User: The target is prostamide/prostaglandin F synthase from Percomorphaceae, possibly one domain of it. What chemical problem does the site pose to a small helical binder?

Expert: It is mostly greasy, with charge at the edges. One target helix offers I111, V113, V114, P115, A117 and L118, with K120 and R123 close by. Beyond it lies a second patch including F260, F270 and L271. A binder must cover both and still satisfy the polar rim. The structures here are computed, and so are the outcomes: each is a forecast of how binding changes, not a laboratory measurement.

User: These are the sequences, the binder being a 69-residue minibinder.
Target: MAKVDLAKVGKNVVKSADSGENVELQSLWQEQPVVLFFLRRFGCQVCRWMASEISKLEPDLRASGVSLVGVGPEEVGLQEFKEGGFFKGSIYVDDQKRCYKDLGFKRYTAISVVPAALGKKVRDISSKASAEGIQGNFSGDLLQSGGMLIVAKGGEKVLLHFIQDSPGDLVPLEDISKALGITASVKAGQKPVPSLTIVIKPMCDLMSDHHADASKVKGLVLVFAEERRLQDPCRKHWGRQTSHQLMSNFYHKNMEDNVFSSLKLLPIWFLFGE
Starting binder: DDDDKFSEKLKKRIIKILKKAKNLDELRILIKELIEEIEKELNEEIEISIKLFVYIFLYNYYINYKLKQ

In silico complex, binder last:
Amino acid sequence: MAKVDLAKVGKNVVKSADSGENVELQSLWQEQPVVLFFLRRFGCQVCRWMASEISKLEPDLRASGVSLVGVGPEEVGLQEFKEGGFFKGSIYVDDQKRCYKDLGFKRYTAISVVPAALGKKVRDISSKASAEGIQGNFSGDLLQSGGMLIVAKGGEKVLLHFIQDSPGDLVPLEDISKALGITASVKAGQKPVPSLTIVIKPMCDLMSDHHADASKVKGLVLVFAEERRLQDPCRKHWGRQTSHQLMSNFYHKNMEDNVFSSLKLLPIWFLFGE
Amino acid sequence: DDDDKFSEKLKKRIIKILKKAKNLDELRILIKELIEEIEKELNEEIEISIKLFVYIFLYNYYINYKLKQ
């Protein structure tokens, strides 16, 4: 079993999302124990859902003198993540991914990530997140995996080191409480109970601009219509003539903001067979 | 365990598709067929965001594996 080198990982510099100041990671556990949640990426729907679930512990952590901290692997999507209110703890960025490497967090390949994305955990969490109005996108490093680190005050010992094996792996909330020796008031380890969630802003407001040649994106029409339904059901049935232009805007925006911008060789119609 | 078996079976199916496809058009058709088979096996529809994820990553892998430029 690999041993965590707190001295090494603690010297890595991370940037505060709030102040913009650079600090060493070890500064986060000098005065009190800390729960460090390492996200895959800020735009990940599953990660946003996990952040909201972990945040249910924030009042109990605060009452017990434990810090709650999130760390992202890059600034891409940070502002939207903060504005979405998915996480109640402090947020930092490790844009060199040095903490990720030192803690043994995994990276997927395309051949490994696709089966994982189709797994039951991801499908279940994606469904719950959508029902709760939690949206995601494809911005950022799609292959980075995350985990969790819980450190005792002063770095005296590692209370928990969790490495995600697949998307959707989340430490049960009661295991977090156990590692810290505290009693949590939230329900943990139970099957999720679906709750009705208020619909978030309609995506149609963002995609009503620009119309282009619809004949080139026939295969994308269905995909785009279903994506609008995931974010806002107010546009249940919109015509194929508008989908070409809306899909082009969606593709352009997403490819400019993420790793897929390196796929500059393929037009969107080719991806879906026009 | 059950997810592990599902994942290993799916990985083998994906590798078979990537070896069989002679071009991107054929790859698209094979991915579409795979998704439809999975939906039937699961008796549930796969969310569009997950389908899009599958297409994008398999195209990127195929390009890097066979069309590396």
């Amino acid at each position: 079993m690999a041993k965590v080198d707190l001295a090494k990982v603690g010297k890595n510099v991370v940037k505060s999302a709030d102040s913009g100041e650079n600090v060493e990671l070890q500064s986060l556990w000098q005065e009190q124990p800390v729960v460090l949640f390492f996200l895959r990426r800020f735009g990940c729907q599953v990660c946003r859902w996990m952040a909201s679930e972990i945040s249910k512990l924030e009042p109990d952590l605060r009452a017990s003198g434990v810090s709650l901290v999130g760390v992202g692997p890059e600034e891409v999507g940070l502002q939207e993540f903060k504005e979405g209110g998915f996480f109640k703890g402090s947020i930092y960025v490790d844009d060199q991914k040095r903490c990720y490497k030192d803690l043994g967090f995994k990276r997927y390949t395309a051949i490994s990530v696709v089966p994982a994305a189709l797994g039951k955990k991801v499908r279940d969490i994606s469904s719950k997140a959508s029902a709760e109005g939690i949206q995601g996108n494809f911005s950022g490093d799609l292959l980075q995996s995350g985990g969790m680190l819980i450190v005792a005050k002063g770095g005296e010992k590692v209370l928990l080191h969790f490495i995600q094996d697949s998307p959707g792996d989340l430490v049960p909330l009661e295991d977090i409480s156990k590692a810290l020796g505290i009693t949590a008031s939230v329900k943990a380890g139970q099957k999720p109970v679906p709750s009705l969630t208020i619909v978030i802003k309609p995506m149609c407001d963002l995609m009503s601009d620009h119309h282009a040649d619809a004949s080139k994106v026939k295969g994308l029409v269905l995909v785009f219509a279903e994506e609008r339904r995931l974010q806002d059901p107010c546009r249940k049935h919109w015509g194929r003539q508008t989908s070409h232009q809306l899909m082009s805007n969606f593709y352009h925006k997403n490819m400019e903001d993420n790793v897929f911008s390196s796929l500059k060789l393929l037009p969107i119609w080719f991806l879906f067979g026009e | 365990d059950d997810d592990d078996k599902f994942s290993e079976k799916l990985k083998k199916r994906i590798i078979k598709i990537l070896k069989k496809a002679k071009n991107l058009d054929e790859l698209r058709i094979l991915i579409k067929e795979l998704i439809e088979e999975i939906e039937k096996e699961l008796n549930e529809e796969i969310e569009i965001s997950i389908k899009l994820f599958v297409y994008i990553f398999l195209y990127n892998y195929y390009i890097n594996y066979k069309l590396k430029q």

User: Round one makes I56V/Y59F, both on helix 3 of the binder. What happens?

Expert: The modelled interface improves, so both changes are carried forward. I56 touches target F260; V56 touches F260, Y251 and L263. Y59 lies on F270 and L271, while F59 keeps only L271. Nearby, binder N60 gains a hydrogen bond to S262. Losing a hydroxyl beside greasy residues may help, but the two changes aren't separated.

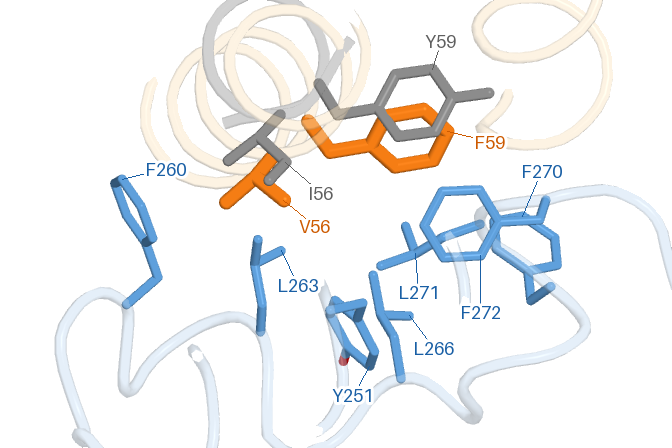
Binder changes I56V and Y59F near target Y251, F260, L263, L266, F270, L271 and F272; old side chains gray, new ones orange, target residues blue. In every panel, a dashed line is a polar contact in that particular model; some don't hold up in repeat predictions, and the text doesn't count them.

User: Round two adds I48M/F57V, again on helix 3. F57 is a large ring, and valine is much smaller.

Expert: The pair is predicted to stabilize the complex by a large margin, and it joins the incumbent. F57 reaches A110, V113, V114, L142, L143 and F260; V57 keeps only the first three. M48 loses I48's contact with M247. Contacts fall overall, so they don't explain the gain. The pose shifts, and perhaps a smaller side chain suits this spot better.

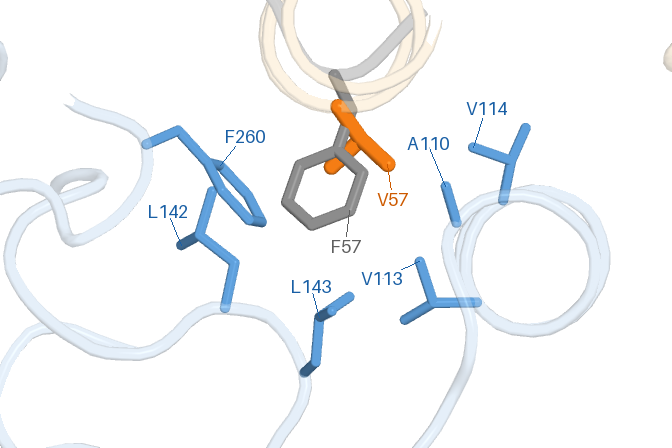
Binder change F57V near target A110, V113, V114, L142, L143 and F260.

User: Round three tries D3Y/L10F on helix 1 with F53M on helix 3.

Expert: This is predicted to impair binding badly, so the incumbent stays. Y3 leaves the neighborhood of K120 for A116 and S166. F10 keeps P115 but loses L118, and M53 holds A117 and F138 while giving up V113 and L142. Weaker cover of the greasy helix is a plausible reason, though no single change can be blamed.

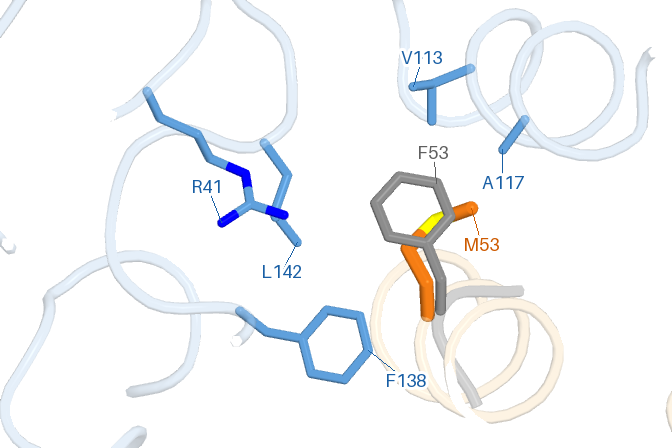
Binder change F53M near target R41, V113, A117, F138 and L142.

User: Round four makes F6A on helix 1 and F53L on helix 3.

Expert: The complex is far less likely to bind, by the model, and neither change is kept. F6 rests on L118 and G119; A6 has no steady contact with the target. L53 retains F138 and L142 but loses V113 and A117. Both changes shrink a greasy side chain, which probably costs buried surface. New contacts elsewhere, including a hydrogen bond from N60 to S262, don't make up for it.

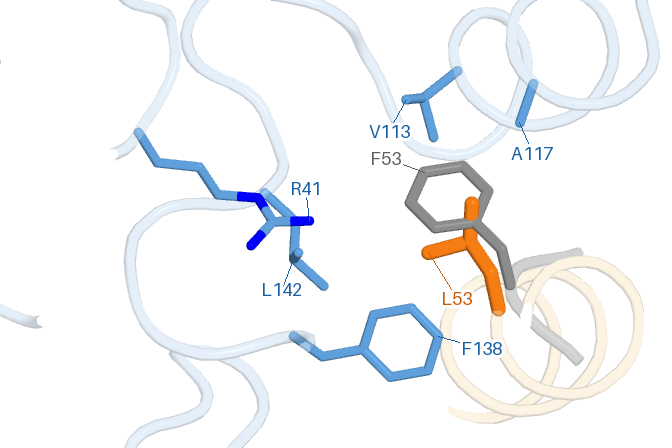
Binder change F53L near target R41, V113, A117, F138 and L142.

User: Round five combines D3E on helix 1, E47P in a loop and S49E at the start of helix 3.

Expert: It is predicted to be beneficial, and all three changes enter the incumbent. E3 stays loosely near K120 with its charge intact. P47 gives up E47's hydrogen bonds to S126, S130 and the backbone of S127, but lies against R123 and S126. E49 gains contact with Q45 and G136, plus a hydrogen bond to the backbone of G136. That new polar contact may contribute, though the three aren't tested apart.

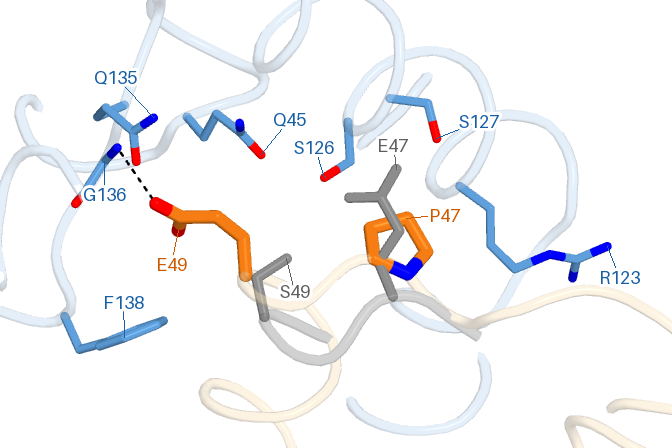
Binder changes S49E and E47P near target Q45, R123, S126, S127, Q135, G136 and F138.

User: Round six is I14V on helix 1 with L52M on helix 3.

Expert: Predicted to be neutral, so the incumbent stands. V14 keeps V114 and swaps P115 for I111. M52 keeps F138 and adds M247 and F250, while K11 loses S112. All the replacements remain greasy, which may be why little changes.

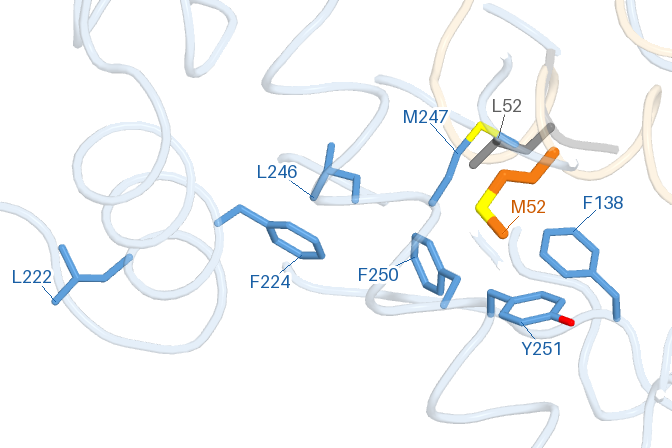
Binder change L52M near target F138, L222, F224, L246, M247, F250 and Y251.

User: Round seven makes E36K/E41D on helix 2. One reverses a charge; the other only shortens an acid.

Expert: The model sees essentially no difference, and neither change is adopted. No side chain at either position, old or new, has a steady contact with the target, which probably explains the result.

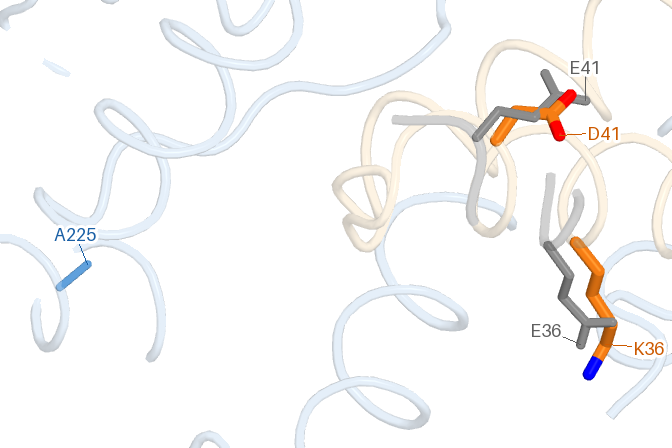
Binder changes E36K and E41D, with target A225.

User: Round eight pairs L52M with N60D, both on helix 3.

Expert: Predicted binding is about level, and the incumbent is unchanged. M52 still meets F138. D60 loses N60's hydrogen bond to S262 and its contact with L263, and the pose shifts, with helix 2 losing contacts at F270 and G273. Those losses would suggest harm, so the contacts don't account for the level result.

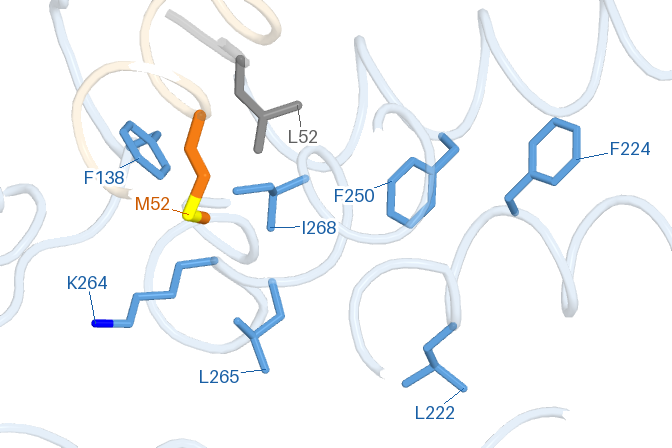
Binder change L52M near target F138, L222, F224, F250, K264, L265 and I268.

User: Round nine keeps L52M as a partner and adds R28Y on helix 2.

Expert: No meaningful change is expected, and the incumbent holds. R28 has a hydrogen bond to the backbone of F270 and also touches L271 and G273. Y28 keeps L271 and finds P267. An aromatic ring against greasy neighbors may partly offset the lost polar contact.

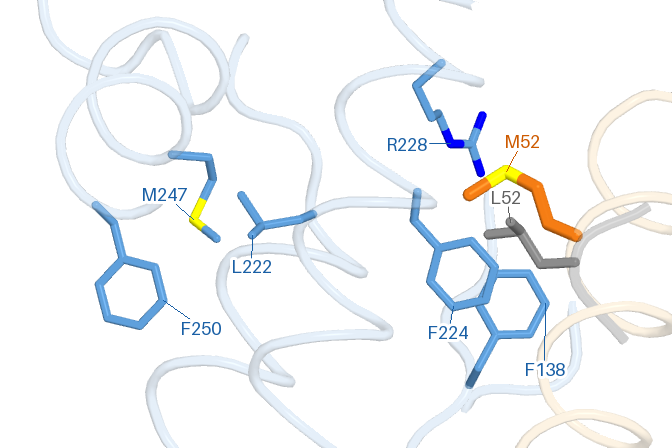
Binder change L52M near target F138, L222, F224, R228, M247 and F250.

User: Round ten makes L52M/Y55R. Y55, on helix 3, has no steady contact with the target.

Expert: The modelled interface neither improves nor deteriorates noticeably, so nothing is carried forward. R55 gains a hydrogen bond to the backbone of L271 and touches F272, as does M52, which keeps F138. E49, however, loses G136. Gains and losses may roughly cancel.

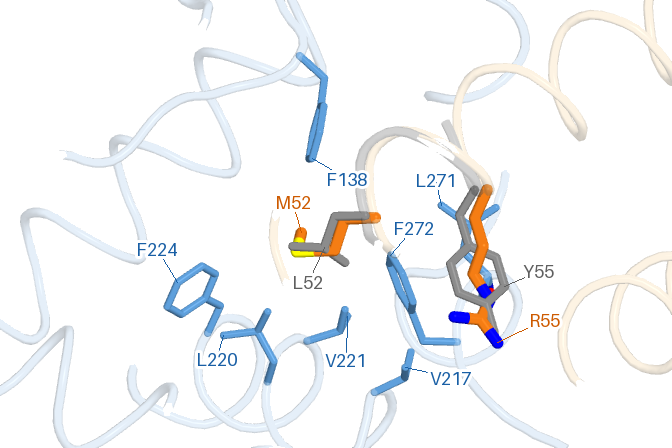
Binder changes L52M and Y55R near target F138, V217, L220, V221, F224, L271 and F272.

User: Round eleven is S7E on helix 1 with Y55F on helix 3.

Expert: It comes out predicted neutral, and the incumbent remains. E7 rests on P115, which S7 only grazes, and F55 just brushes L271. Meanwhile L24 loses F270, R28 loses G273 and I50 loses A117. Small gains may be offset by those losses.

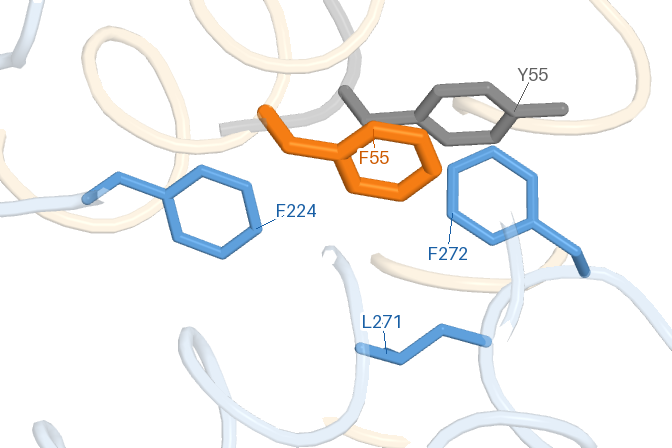
Binder change Y55F near target F224, L271 and F272.

User: Round twelve makes E49T/L52Y on helix 3.

Expert: The prediction barely moves, and neither change is kept. T49 holds Q45 and gains F138 but loses G136, including the hydrogen bond to its backbone. Y52 keeps F138 and adds F224. The aromatic contact could compensate for the lost polar one, but the pair can't settle that.

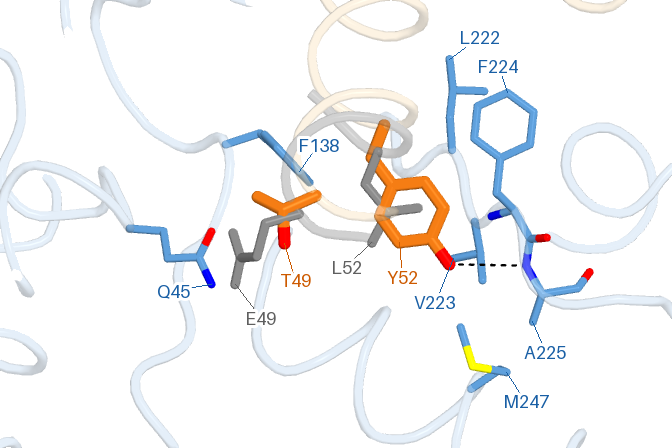
Binder changes L52Y and E49T near target Q45, F138, L222, V223, F224, A225 and M247.

User: Round thirteen makes I50V/F53R/Y55F, all on helix 3.

Expert: It is predicted to destabilize the complex strongly, and the incumbent survives. V50 keeps L118 but loses A117, V122, R123 and S126. R53 retains only F138 from F53's greasy contacts and sits near R40 and R41. Like charges repel, so R53 is a likely contributor, but I50V may share the blame. F55 does reach L271.

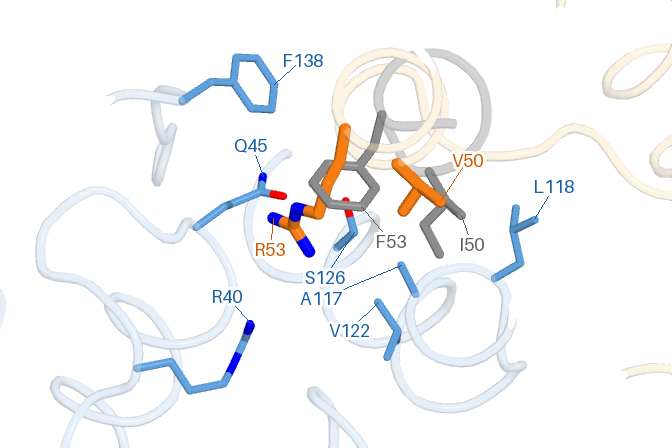
Binder changes F53R and I50V near target R40, Q45, A117, L118, V122, S126 and F138.

User: Round fourteen combines K11E on helix 1 with L52M/Y55R on helix 3.

Expert: Predicted to be neutral again; the incumbent is kept. E11 holds I111 and trades S112 for P115. M52 keeps F138 and adds M247 and F272, and R55 touches F272, while L10 loses L118. As in round ten, gains and losses may balance.

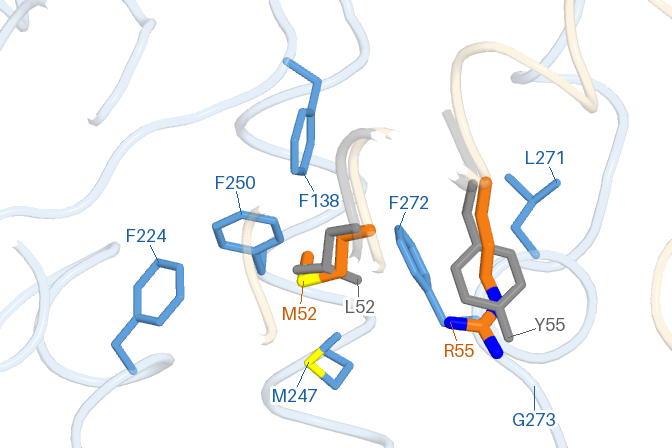
Binder changes L52M and Y55R near target F138, F224, M247, F250, L271, F272 and G273.

User: Which design ends up best?

Expert: The one from round five, carrying I56V/Y59F, I48M/F57V and D3E/E47P/S49E. Its binding is predicted to be far better than the starting design's.
Final binder: DDEDKFSEKLKKRIIKILKKAKNLDELRILIKELIEEIEKELNEEIPMEIKLFVYVVLFNYYINYKLKQ

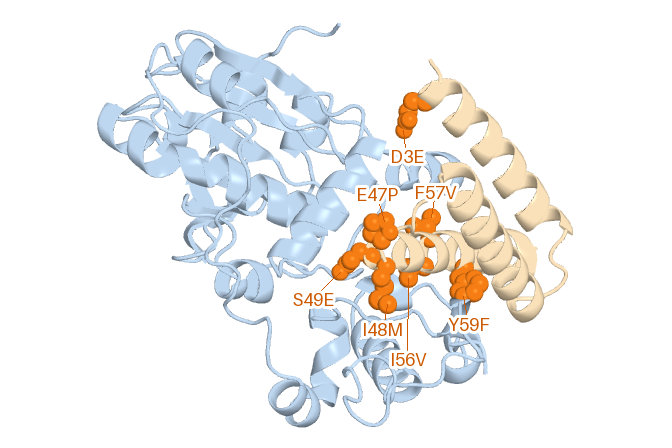
The whole final complex, target pale blue and binder pale orange, with side chains that differ from the start shown as orange spheres.

User: So what does this target want from a binder?

Expert: The predictions favor a greasy core. F53 is the clearest case: it covers V113, A117, F138 and L142, and all three rounds replacing it, with methionine, leucine or arginine, fare far worse, though always alongside other changes. Keep a large aromatic there, and avoid positive charge near R40 and R41. F6 on L118 and I50 on A117, L118 and V122 also look worth keeping large and greasy, with the same doubt.

Bigger isn't always better: valine at 57, against A110, V113 and V114, belongs to a strongly favored pair. Phenylalanine at 59 suits F270 and L271, again judged only in company.

At the rim, acids fit: E44 forms a salt bridge with R123, and E49 has a hydrogen bond to the backbone of G136, though threonine at 49 came out level in a pair. Position 52 tolerates leucine, methionine or tyrosine, all touching F138. Positions 36 and 41 lie off the interface, so changes there are expected to matter little.